# Designing an antibody against a bacterial dUTP diphosphatase

The target is a dUTP diphosphatase from Candidatus Uhrbacteria, a member of the enzyme family that hydrolyses dUTP. The site is a patch of loops and adjoining strands, and the binder is an antibody Fv.

Target: MSLVLKVKKLDPRAQLPRYALTGDAGLDIFCLDAVVIPPHERVVVHTGVAIEIPAGFVGLMWDRGGHAAKRGLTNMGGVYDSGYRGEVLPILYNTTEAPVTLETGSGVSQLLIQTVENVEFSEVEELSSSERGENRWSSTGV

Starting design: VH: QVQLVQSGAEVKKPGSSVKVSCKVSGGFGIMDYYNWVRQAPGQGLEWMGRILTIVGDTNYAQKFQGRVTITADESTSTAYMELSSLRSEDTAVYYCARLNLKNLETIWGQGTMVTVSS VL: DIQMTQSPSSLSASVGDRVTITCQASQDIGKILNWYQHKPGKAPNLLISDASNLETGVPSRFSGSGSGTHFTFTISSLQPEDIATYYCQHDVTYRPTTFGQGTKLEIK

Predicted structure:
Amino acid sequence: MSLVLKVKKLDPRAQLPRYALTGDAGLDIFCLDAVVIPPHERVVVHTGVAIEIPAGFVGLMWDRGGHAAKRGLTNMGGVYDSGYRGEVLPILYNTTEAPVTLETGSGVSQLLIQTVENVEFSEVEELSSSERGENRWSSTGV
Amino acid sequence: QVQLVQSGAEVKKPGSSVKVSCKVSGGFGIMDYYNWVRQAPGQGLEWMGRILTIVGDTNYAQKFQGRVTITADESTSTAYMELSSLRSEDTAVYYCARLNLKNLETIWGQGTMVTVSS
Amino acid sequence: DIQMTQSPSSLSASVGDRVTITCQASQDIGKILNWYQHKPGKAPNLLISDASNLETGVPSRFSGSGSGTHFTFTISSLQPEDIATYYCQHDVTYRPTTFGQGTKLEIK
Repeated sequence: MSLVLKVKKLDPRAQLPRYALTGDAGLDIFCLDAVVIPPHERVVVHTGVAIEIPAGFVGLMWDRGGHAAKRGLTNMGGVYDSGYRGEVLPILYNTTEAPVTLETGSGVSQLLIQTVENVEFSEVEELSSSERGENRWSSTGV
Repeated sequence: QVQLVQSGAEVKKPGSSVKVSCKVSGGFGIMDYYNWVRQAPGQGLEWMGRILTIVGDTNYAQKFQGRVTITADESTSTAYMELSSLRSEDTAVYYCARLNLKNLETIWGQGTMVTVSS
Repeated sequence: DIQMTQSPSSLSASVGDRVTITCQASQDIGKILNWYQHKPGKAPNLLISDASNLETGVPSRFSGSGSGTHFTFTISSLQPEDIATYYCQHDVTYRPTTFGQGTKLEIK
């Protein structure tokens, strides 16, 4: 059974999301206009597209590996519910001391479409034991 | 039910400024645009600008660039539009309108009459 | 800013008439155009989005068409309650939106 992701252009100049290679996990997401991300700042990136994620699924916005490794960019706030109908707006943070420029129509992020479960919550006073046992390294871990 | 409540009518002298407020019940959403639109007597609707409240990004119509300032105060859930250097042509009803990007719903405030007279 | 030009600026028609209003954008906006109805003392009312998509609860006598730079709004059979001013508006994302100058519709 194939899933269909409905995509709407919100600007005639927008590029539609796409998989770059067969077997890629994420759809490339493209910026509508050039963006400059100042050192240690975050920027909302306009894509000019909106999506309709099928019920039972979630959209997860992730880093492009090259931008993370080479440019020092990371995504923030990347969960898109199946009810979301607005513009896809990646948030990019620049971890470096120099401004980063992404040119018009650049791939800025990738979007994974993935199943998601709704759970019922049960408050308990204790959790079950696990095979990890009680011989953990220091309790001062973070 | 979400509502936008605007501040009351104002009478201003030419050369002064006016700041109109627009308070949303239930607080700002994560992905909301607040638009400001006015209508002068006998004239059409005129879009002035908008703010994306999560980051404070603004967009202004060229006609108002330099005279209009749109801001938002998350602590009071209130958007503001300030128009400076008022003249008689700025006499109008000023509306705020919220577009929720999650579901694309638009809601309008009741309007604020601003009269500019000497 | 993208300019929106409506025609005509005013229009008189009889109940039952077919009414047509046009809107021209100064540059290509795809189908990203809305039609609003505005009556005195009320907030503007969105009738049509995306050039042709009839909003929920809007009577089927209203319709829209067009893409690119030329758009048409039609009332197939004018009713007395349709007296209003009608506006086109583009809403291309990330750009200043603009309204057309409006078309005042009156009943003869």

Numbering runs sequentially along each chain. Every structure and verdict here comes from computation, and none has been checked by experiment.

At the outset, CDR-H3 lies along the target's Tyr84–Gly86 loop, pairing backbone with backbone, while the light chain covers the target's Lys8–Arg13 stretch. Each variant is made from, and compared with, the best design so far, called the parent sequence.

## Heavy-chain Leu104Gly and light-chain Gly30Ser

Do Leu104Gly and Gly30Ser improve predicted binding? No, it declines sharply. In the parent sequence, Leu104 in CDR-H3 rests against the target's Arg85, and Gly30 in CDR-L1 just grazes its Pro12. The variant has no reliable modelled pose, so its contacts cannot be read. Glycine removes a packing surface and may loosen CDR-H3, but either mutation could be responsible.

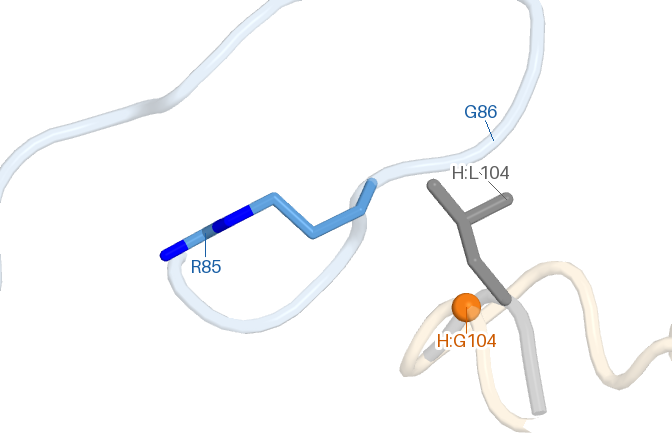
Heavy-chain Leu104Gly beside target Arg85 and Gly86, with the old side chain gray, the new one orange and the target's residues blue. Throughout, dashed lines are the polar contacts of just the one model drawn; the text goes by what most predictions agree on, which may be fewer bonds.

## Light-chain Asp28Phe and Thr93Phe

Is the binder with Asp28Phe and Thr93Phe expected to be weaker or stronger? Much weaker. Asp28 in CDR-L1 lies against the target's Pro12. Thr93 in CDR-L3 hydrogen-bonds to target Glu87 and, backbone to backbone, to Leu10. Again no dependable pose emerges. Phenylalanine has no hydroxyl to offer Glu87 and may be too bulky, though the two mutations cannot be separated.

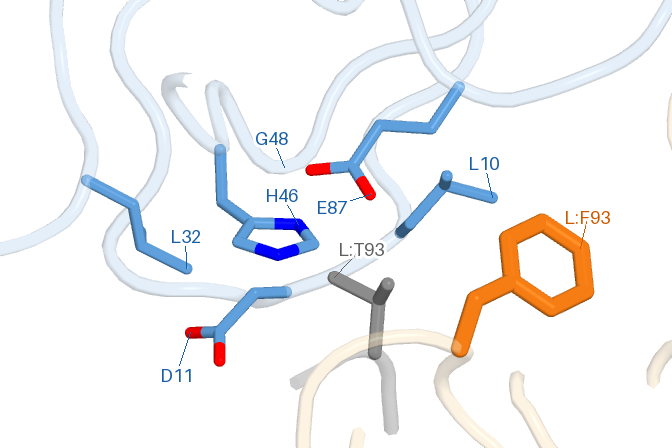
Light-chain Thr93Phe near target Leu10, Asp11 and Glu87.

## Heavy-chain Asp57Glu

For predicted binding, is Asp57Glu an upgrade or a downgrade? An upgrade. Asp57 in CDR-H2 makes no lasting contact, whereas glutamate lies against the target's His46 and hydrogen-bonds to it. The charge is unchanged, so the extra methylene probably supplies the reach. Heavy-chain Leu101 also gains contact with target Tyr84. This variant becomes the parent sequence.

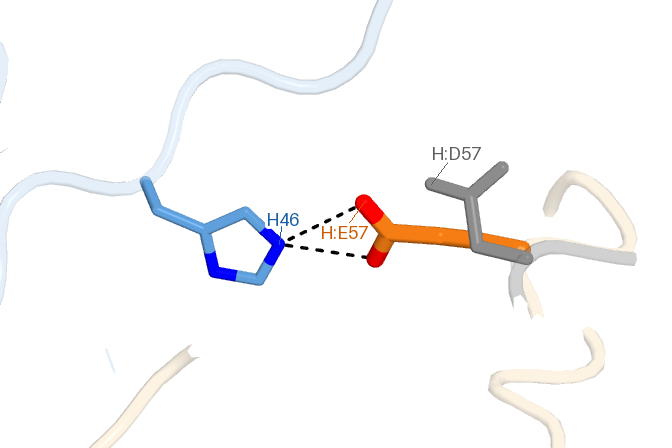
Heavy-chain Asp57Glu beside target His46.

## Heavy-chain Leu101Met and light-chain Gly30Ile

Should we keep or toss Leu101Met with Gly30Ile? Keep, since predicted binding improves. In CDR-H3, Met101 preserves leucine's contacts with target Tyr84 and Gly86, including the backbone hydrogen bond to Gly86, and extends to Glu87. In CDR-L1, Ile30 lies along target Lys9, Leu10, Asp11 and Pro12, where glycine offered almost nothing.

Heavy-chain Leu52 and Leu104 also pick up target Val44 and Gly86, respectively. Broader packing plausibly explains the gain, though neither mutation can claim it alone. Both are carried forward.

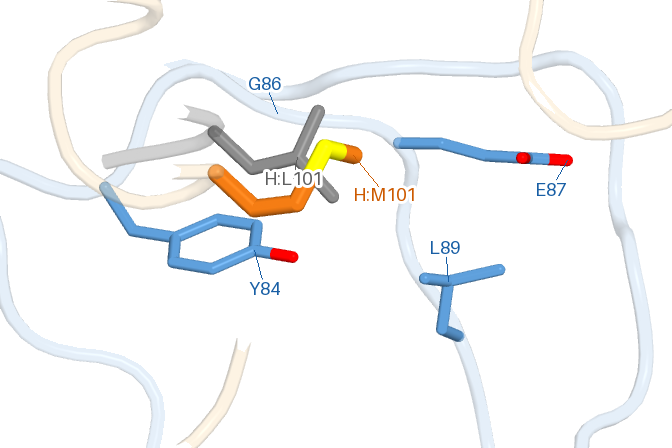
Heavy-chain Leu101Met among target Tyr84, Gly86, Glu87 and Leu89.

## Heavy-chain Lys102Arg

Does Lys102Arg bind better than the parent sequence in the prediction? No, the two are on a par. Lys102 in CDR-H3 now forms a salt bridge with target Asp81, packs against Gly83 and Tyr84, and makes a backbone hydrogen bond to Arg85. Arginine reproduces all of this, suggesting that either long, positive side chain will serve. Lysine stays.

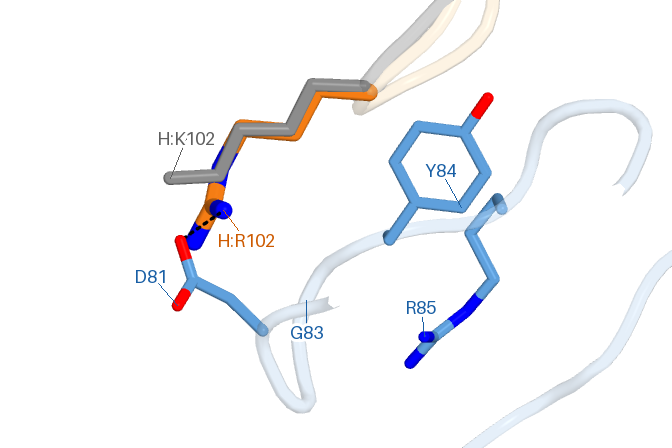
Heavy-chain Lys102Arg with target Asp81, Gly83, Tyr84 and Arg85.

## Light-chain Asp50Thr and Tyr94Gln

Do Asp50Thr and Tyr94Gln make the modelled binding weaker or stronger? Weaker. In CDR-L2, Thr50 trades a salt bridge with target Lys8 for a hydrogen bond and packing. In CDR-L3, Tyr94 has been hydrogen-bonding to target Asp11 and the Leu10 backbone while touching Leu32, His46 and Glu87. Glutamine retains only Leu32 and His46, hydrogen-bonding to the latter.

Neighbouring CDR-L3 residues take up Leu10 and Asp11, but several heavy-chain contacts slip away. The lost charge pair is a plausible cause, although it is not isolated. Neither mutation is kept.

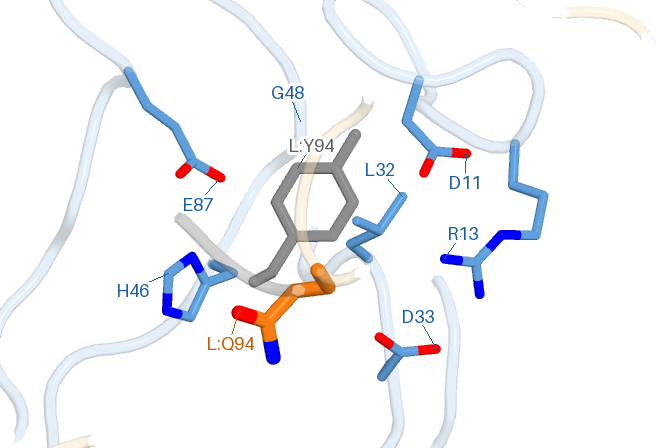
Light-chain Tyr94Gln near target Asp11, Leu32, His46 and Glu87.

## Heavy-chain Met101Arg

Is Met101Arg an upgrade or a downgrade for computed binding? A large downgrade. Methionine's packing on target Tyr84, Gly86 and Glu87 disappears, along with the backbone bond to Gly86, and arginine merely brushes Lys8 and Leu10. Heavy-chain Leu104 and light-chain Ile30 lose contact area too. Although acidic Glu87 is nearby, this position seems to need an uncharged, hydrophobic side chain.

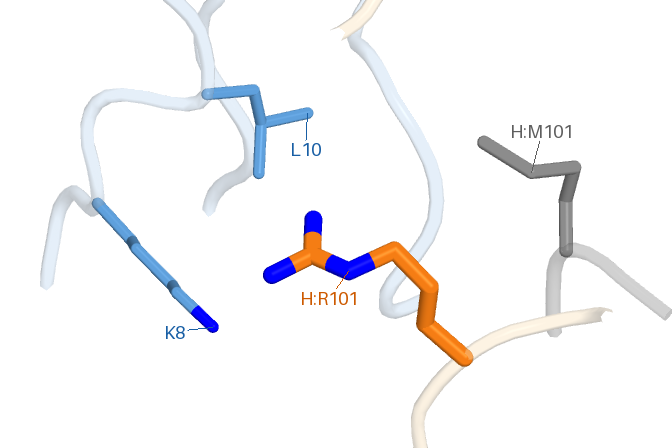
Heavy-chain Met101Arg near target Lys8 and Leu10, with the old binder laid onto the new pose.

## Heavy-chain Leu104Gly

On predicted binding, do we keep or toss Leu104Gly by itself? Toss, because it worsens. Leucine covers target Arg85 and Gly86, and glycine holds on to neither. With just one mutation, we can attribute the loss to this position. Arginine's side chain has a hydrocarbon stem, which probably makes leucine a useful partner for it.

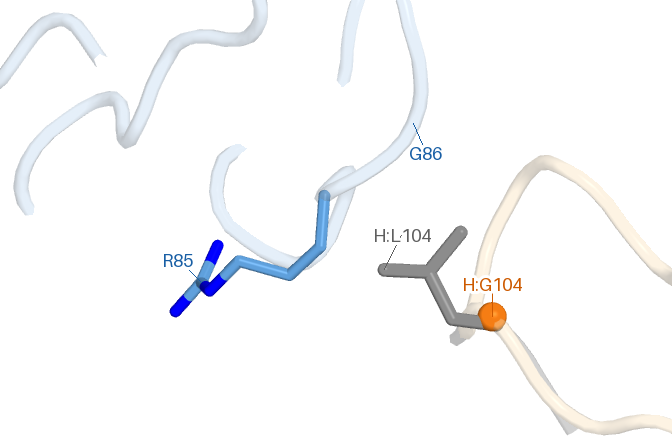
Heavy-chain Leu104Gly next to target Arg85 and Gly86.

## Heavy-chain Lys102Ala and light-chain Tyr94Arg

Is binding predicted to improve with Lys102Ala and Tyr94Arg? No, it falls steeply. Ala102 retains contact with target Tyr84 and the backbone bond to Arg85, but loses the Asp81 salt bridge and the Gly83 contact. Arg94 gives up tyrosine's links to target Leu10, Asp11 and Glu87, while gaining a salt bridge with Asp33 and a hydrogen bond to His46.

Heavy-chain packing thins elsewhere as well. One salt bridge need not replace another, it seems, though the damage could come from either mutation.

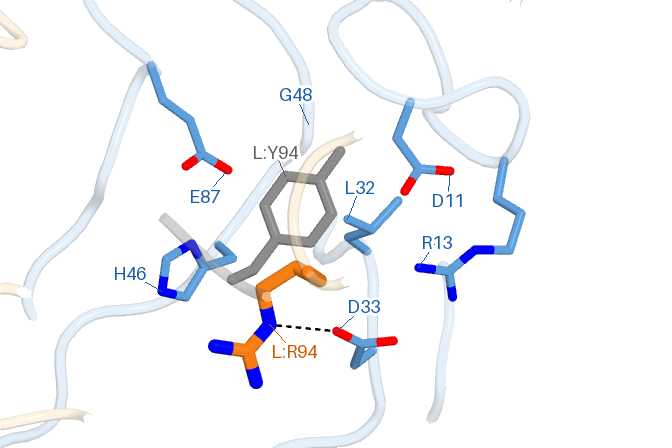
Light-chain Tyr94Arg near target Asp11, Leu32, Asp33 and His46.

## Heavy-chain Glu57Leu

Is the Glu57Leu binder predicted to be weaker or stronger? Weaker. Leucine cannot hydrogen-bond to target His46 and finds no stable contact in exchange. Heavy-chain Leu52, Met101 and Leu104 also lose some packing. Taken with the aspartate result, this suggests that position 57 needs both length and a polar tip.

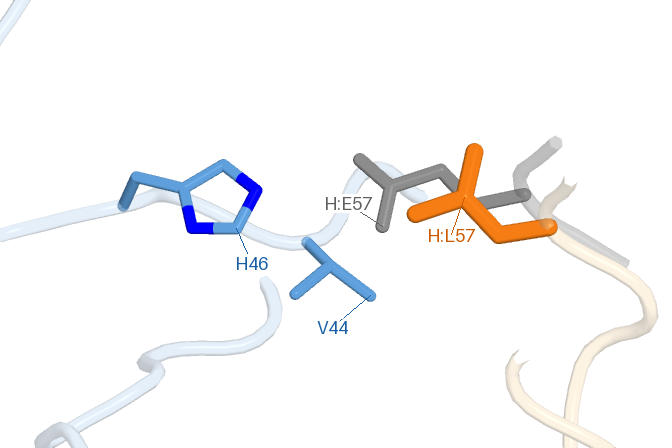
Heavy-chain Glu57Leu beside target Val44 and His46.

## Heavy-chain Met101Leu and light-chain Tyr94Ser

Are Met101Leu and Tyr94Ser a predicted upgrade or downgrade? Neither, just a sideways move. Leu101 holds target Tyr84 and Gly86, backbone bond included, but falls short of Glu87. Ser94 replaces tyrosine's broad network with a hydrogen bond to target His46, while light-chain Val92 and Thr93 take up Asp11, Leu10 and Glu87. Tyrosine therefore looks dispensable, although opposing effects could be cancelling. The parent sequence stays.

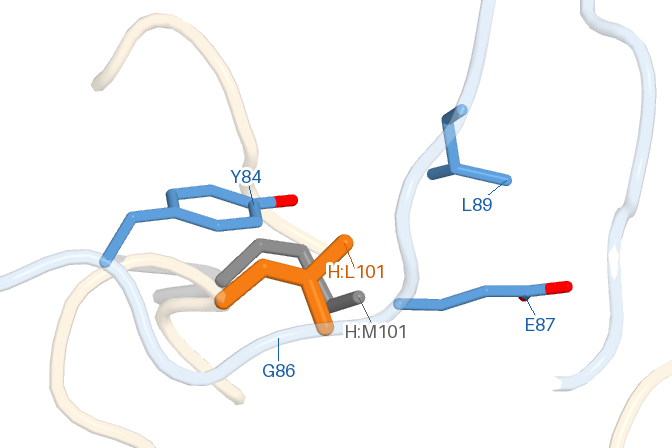
Heavy-chain Met101Leu with target Tyr84, Gly86, Glu87 and Leu89.

## Light-chain Tyr94Ser and Thr97Ala

Do we keep or toss Tyr94Ser with Thr97Ala? Keep, as computed binding improves. Ser94 simply rests against target His46, and position 97 in CDR-L3 has no persistent target contact before or after. Light-chain Val92 gains target Leu10 and heavy-chain Val55 gains Ile91, while heavy-chain Leu104 loses Gly86.

These contacts do not clearly explain the gain. A smaller side chain at either position may let CDR-L3 settle differently. Both mutations enter the parent sequence.

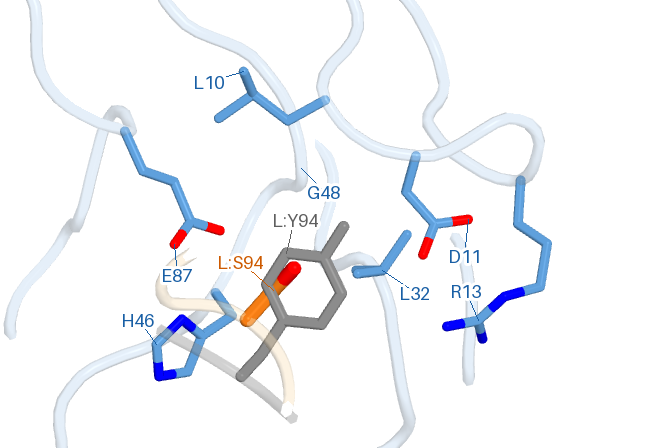
Light-chain Tyr94Ser near target Leu10, Asp11, Leu32 and His46.

## Heavy-chain Tyr33Trp and light-chain Asp50Tyr

Do Tyr33Trp and Asp50Tyr improve modelled binding? No, it drops a long way. Tyr33 in CDR-H1 skims target His46 and Leu89, and tryptophan skims only His46. Tyr50 lies against target Lys8 and hydrogen-bonds to the Lys9 backbone, but the salt bridge is gone.

The light chain gains some packing, while CDR-H2 loses contacts with target Arg42 and Val44. Both variants lacking Asp50 fare worse, which suggests that its charge matters, though each carries a second mutation.

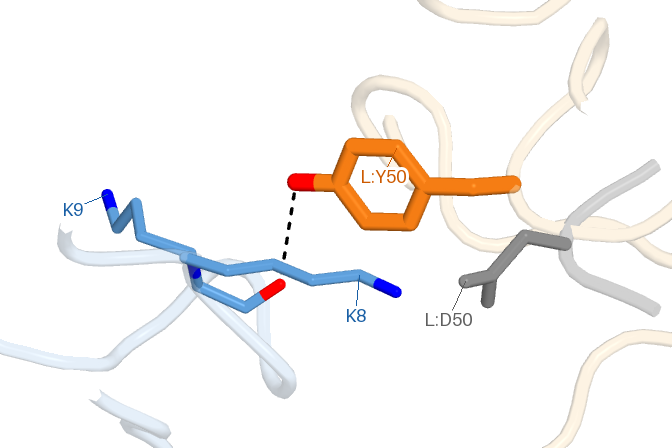
Light-chain Asp50Tyr beside target Lys8 and Lys9.

## Heavy-chain Val55Ala

Is predicted binding weaker or stronger with Val55Ala? Neither. Val55 in CDR-H2 sits against target Arg42, Val44 and Ile91, whereas alanine only grazes Arg42 and Val44. Heavy-chain Lys102 also loses contact with target Tyr84. The lost contacts do not account for the level outcome, so this packing may contribute little. Valine stays.

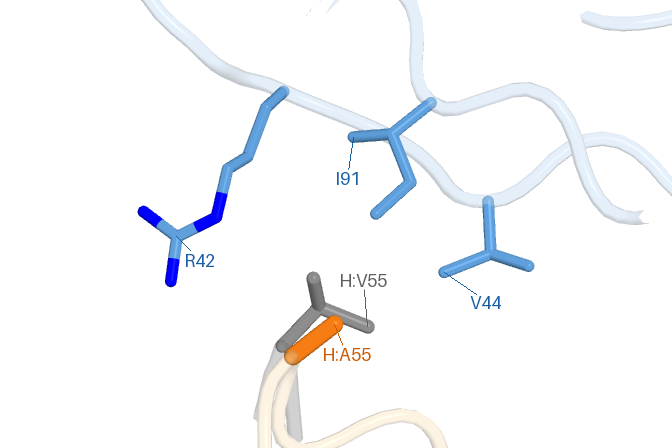
Heavy-chain Val55Ala near target Arg42, Val44 and Ile91.

## The resulting design

The best design carries heavy-chain Asp57Glu and Leu101Met with light-chain Gly30Ile, Tyr94Ser and Thr97Ala. It is predicted to bind far better than the starting design, and its interface is modelled with confidence.

Final design: VH: QVQLVQSGAEVKKPGSSVKVSCKVSGGFGIMDYYNWVRQAPGQGLEWMGRILTIVGETNYAQKFQGRVTITADESTSTAYMELSSLRSEDTAVYYCARLNMKNLETIWGQGTMVTVSS VL: DIQMTQSPSSLSASVGDRVTITCQASQDIIKILNWYQHKPGKAPNLLISDASNLETGVPSRFSGSGSGTHFTFTISSLQPEDIATYYCQHDVTSRPATFGQGTKLEIK

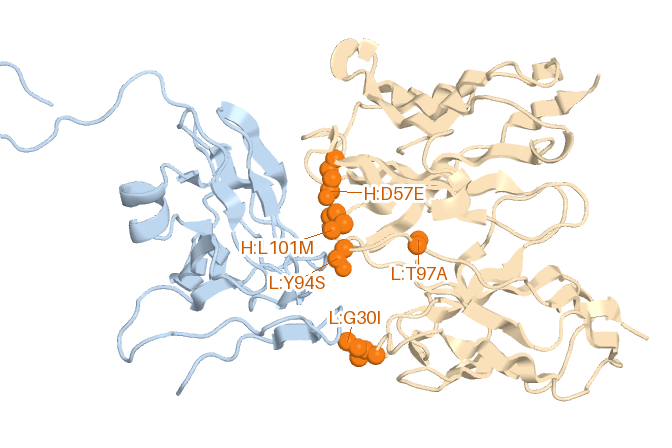
The whole final complex, with the target pale blue, the binder pale orange and the side chains that differ from the start as orange spheres.

## What does this target want from a binder?

On the heavy chain, the predictions favor a CDR-H3 whose backbone pairs with target Arg85 and Gly86. They prefer hydrophobic methionine or leucine at 101, lysine or arginine at 102 facing target Asp81, and leucine at 104 over target Arg85. In CDR-H2 they favor glutamate at 57 to reach target His46, while position 55 tolerates alanine.

On the light chain, the evidence comes from paired mutations and is less certain. It favors isoleucine at 30 along target Lys9–Pro12, aspartate at 50 opposite target Lys8, threonine at 93 beside target Glu87, and serine at 94 together with alanine at 97.

The clearest things to avoid are arginine at heavy-chain 101, glycine at heavy-chain 104, and a short or nonpolar side chain at heavy-chain 57. The predictions also counsel caution about breaking the salt bridges to target Lys8 and Asp81, or introducing bulky aromatics in pairs, since every such variant fares worse.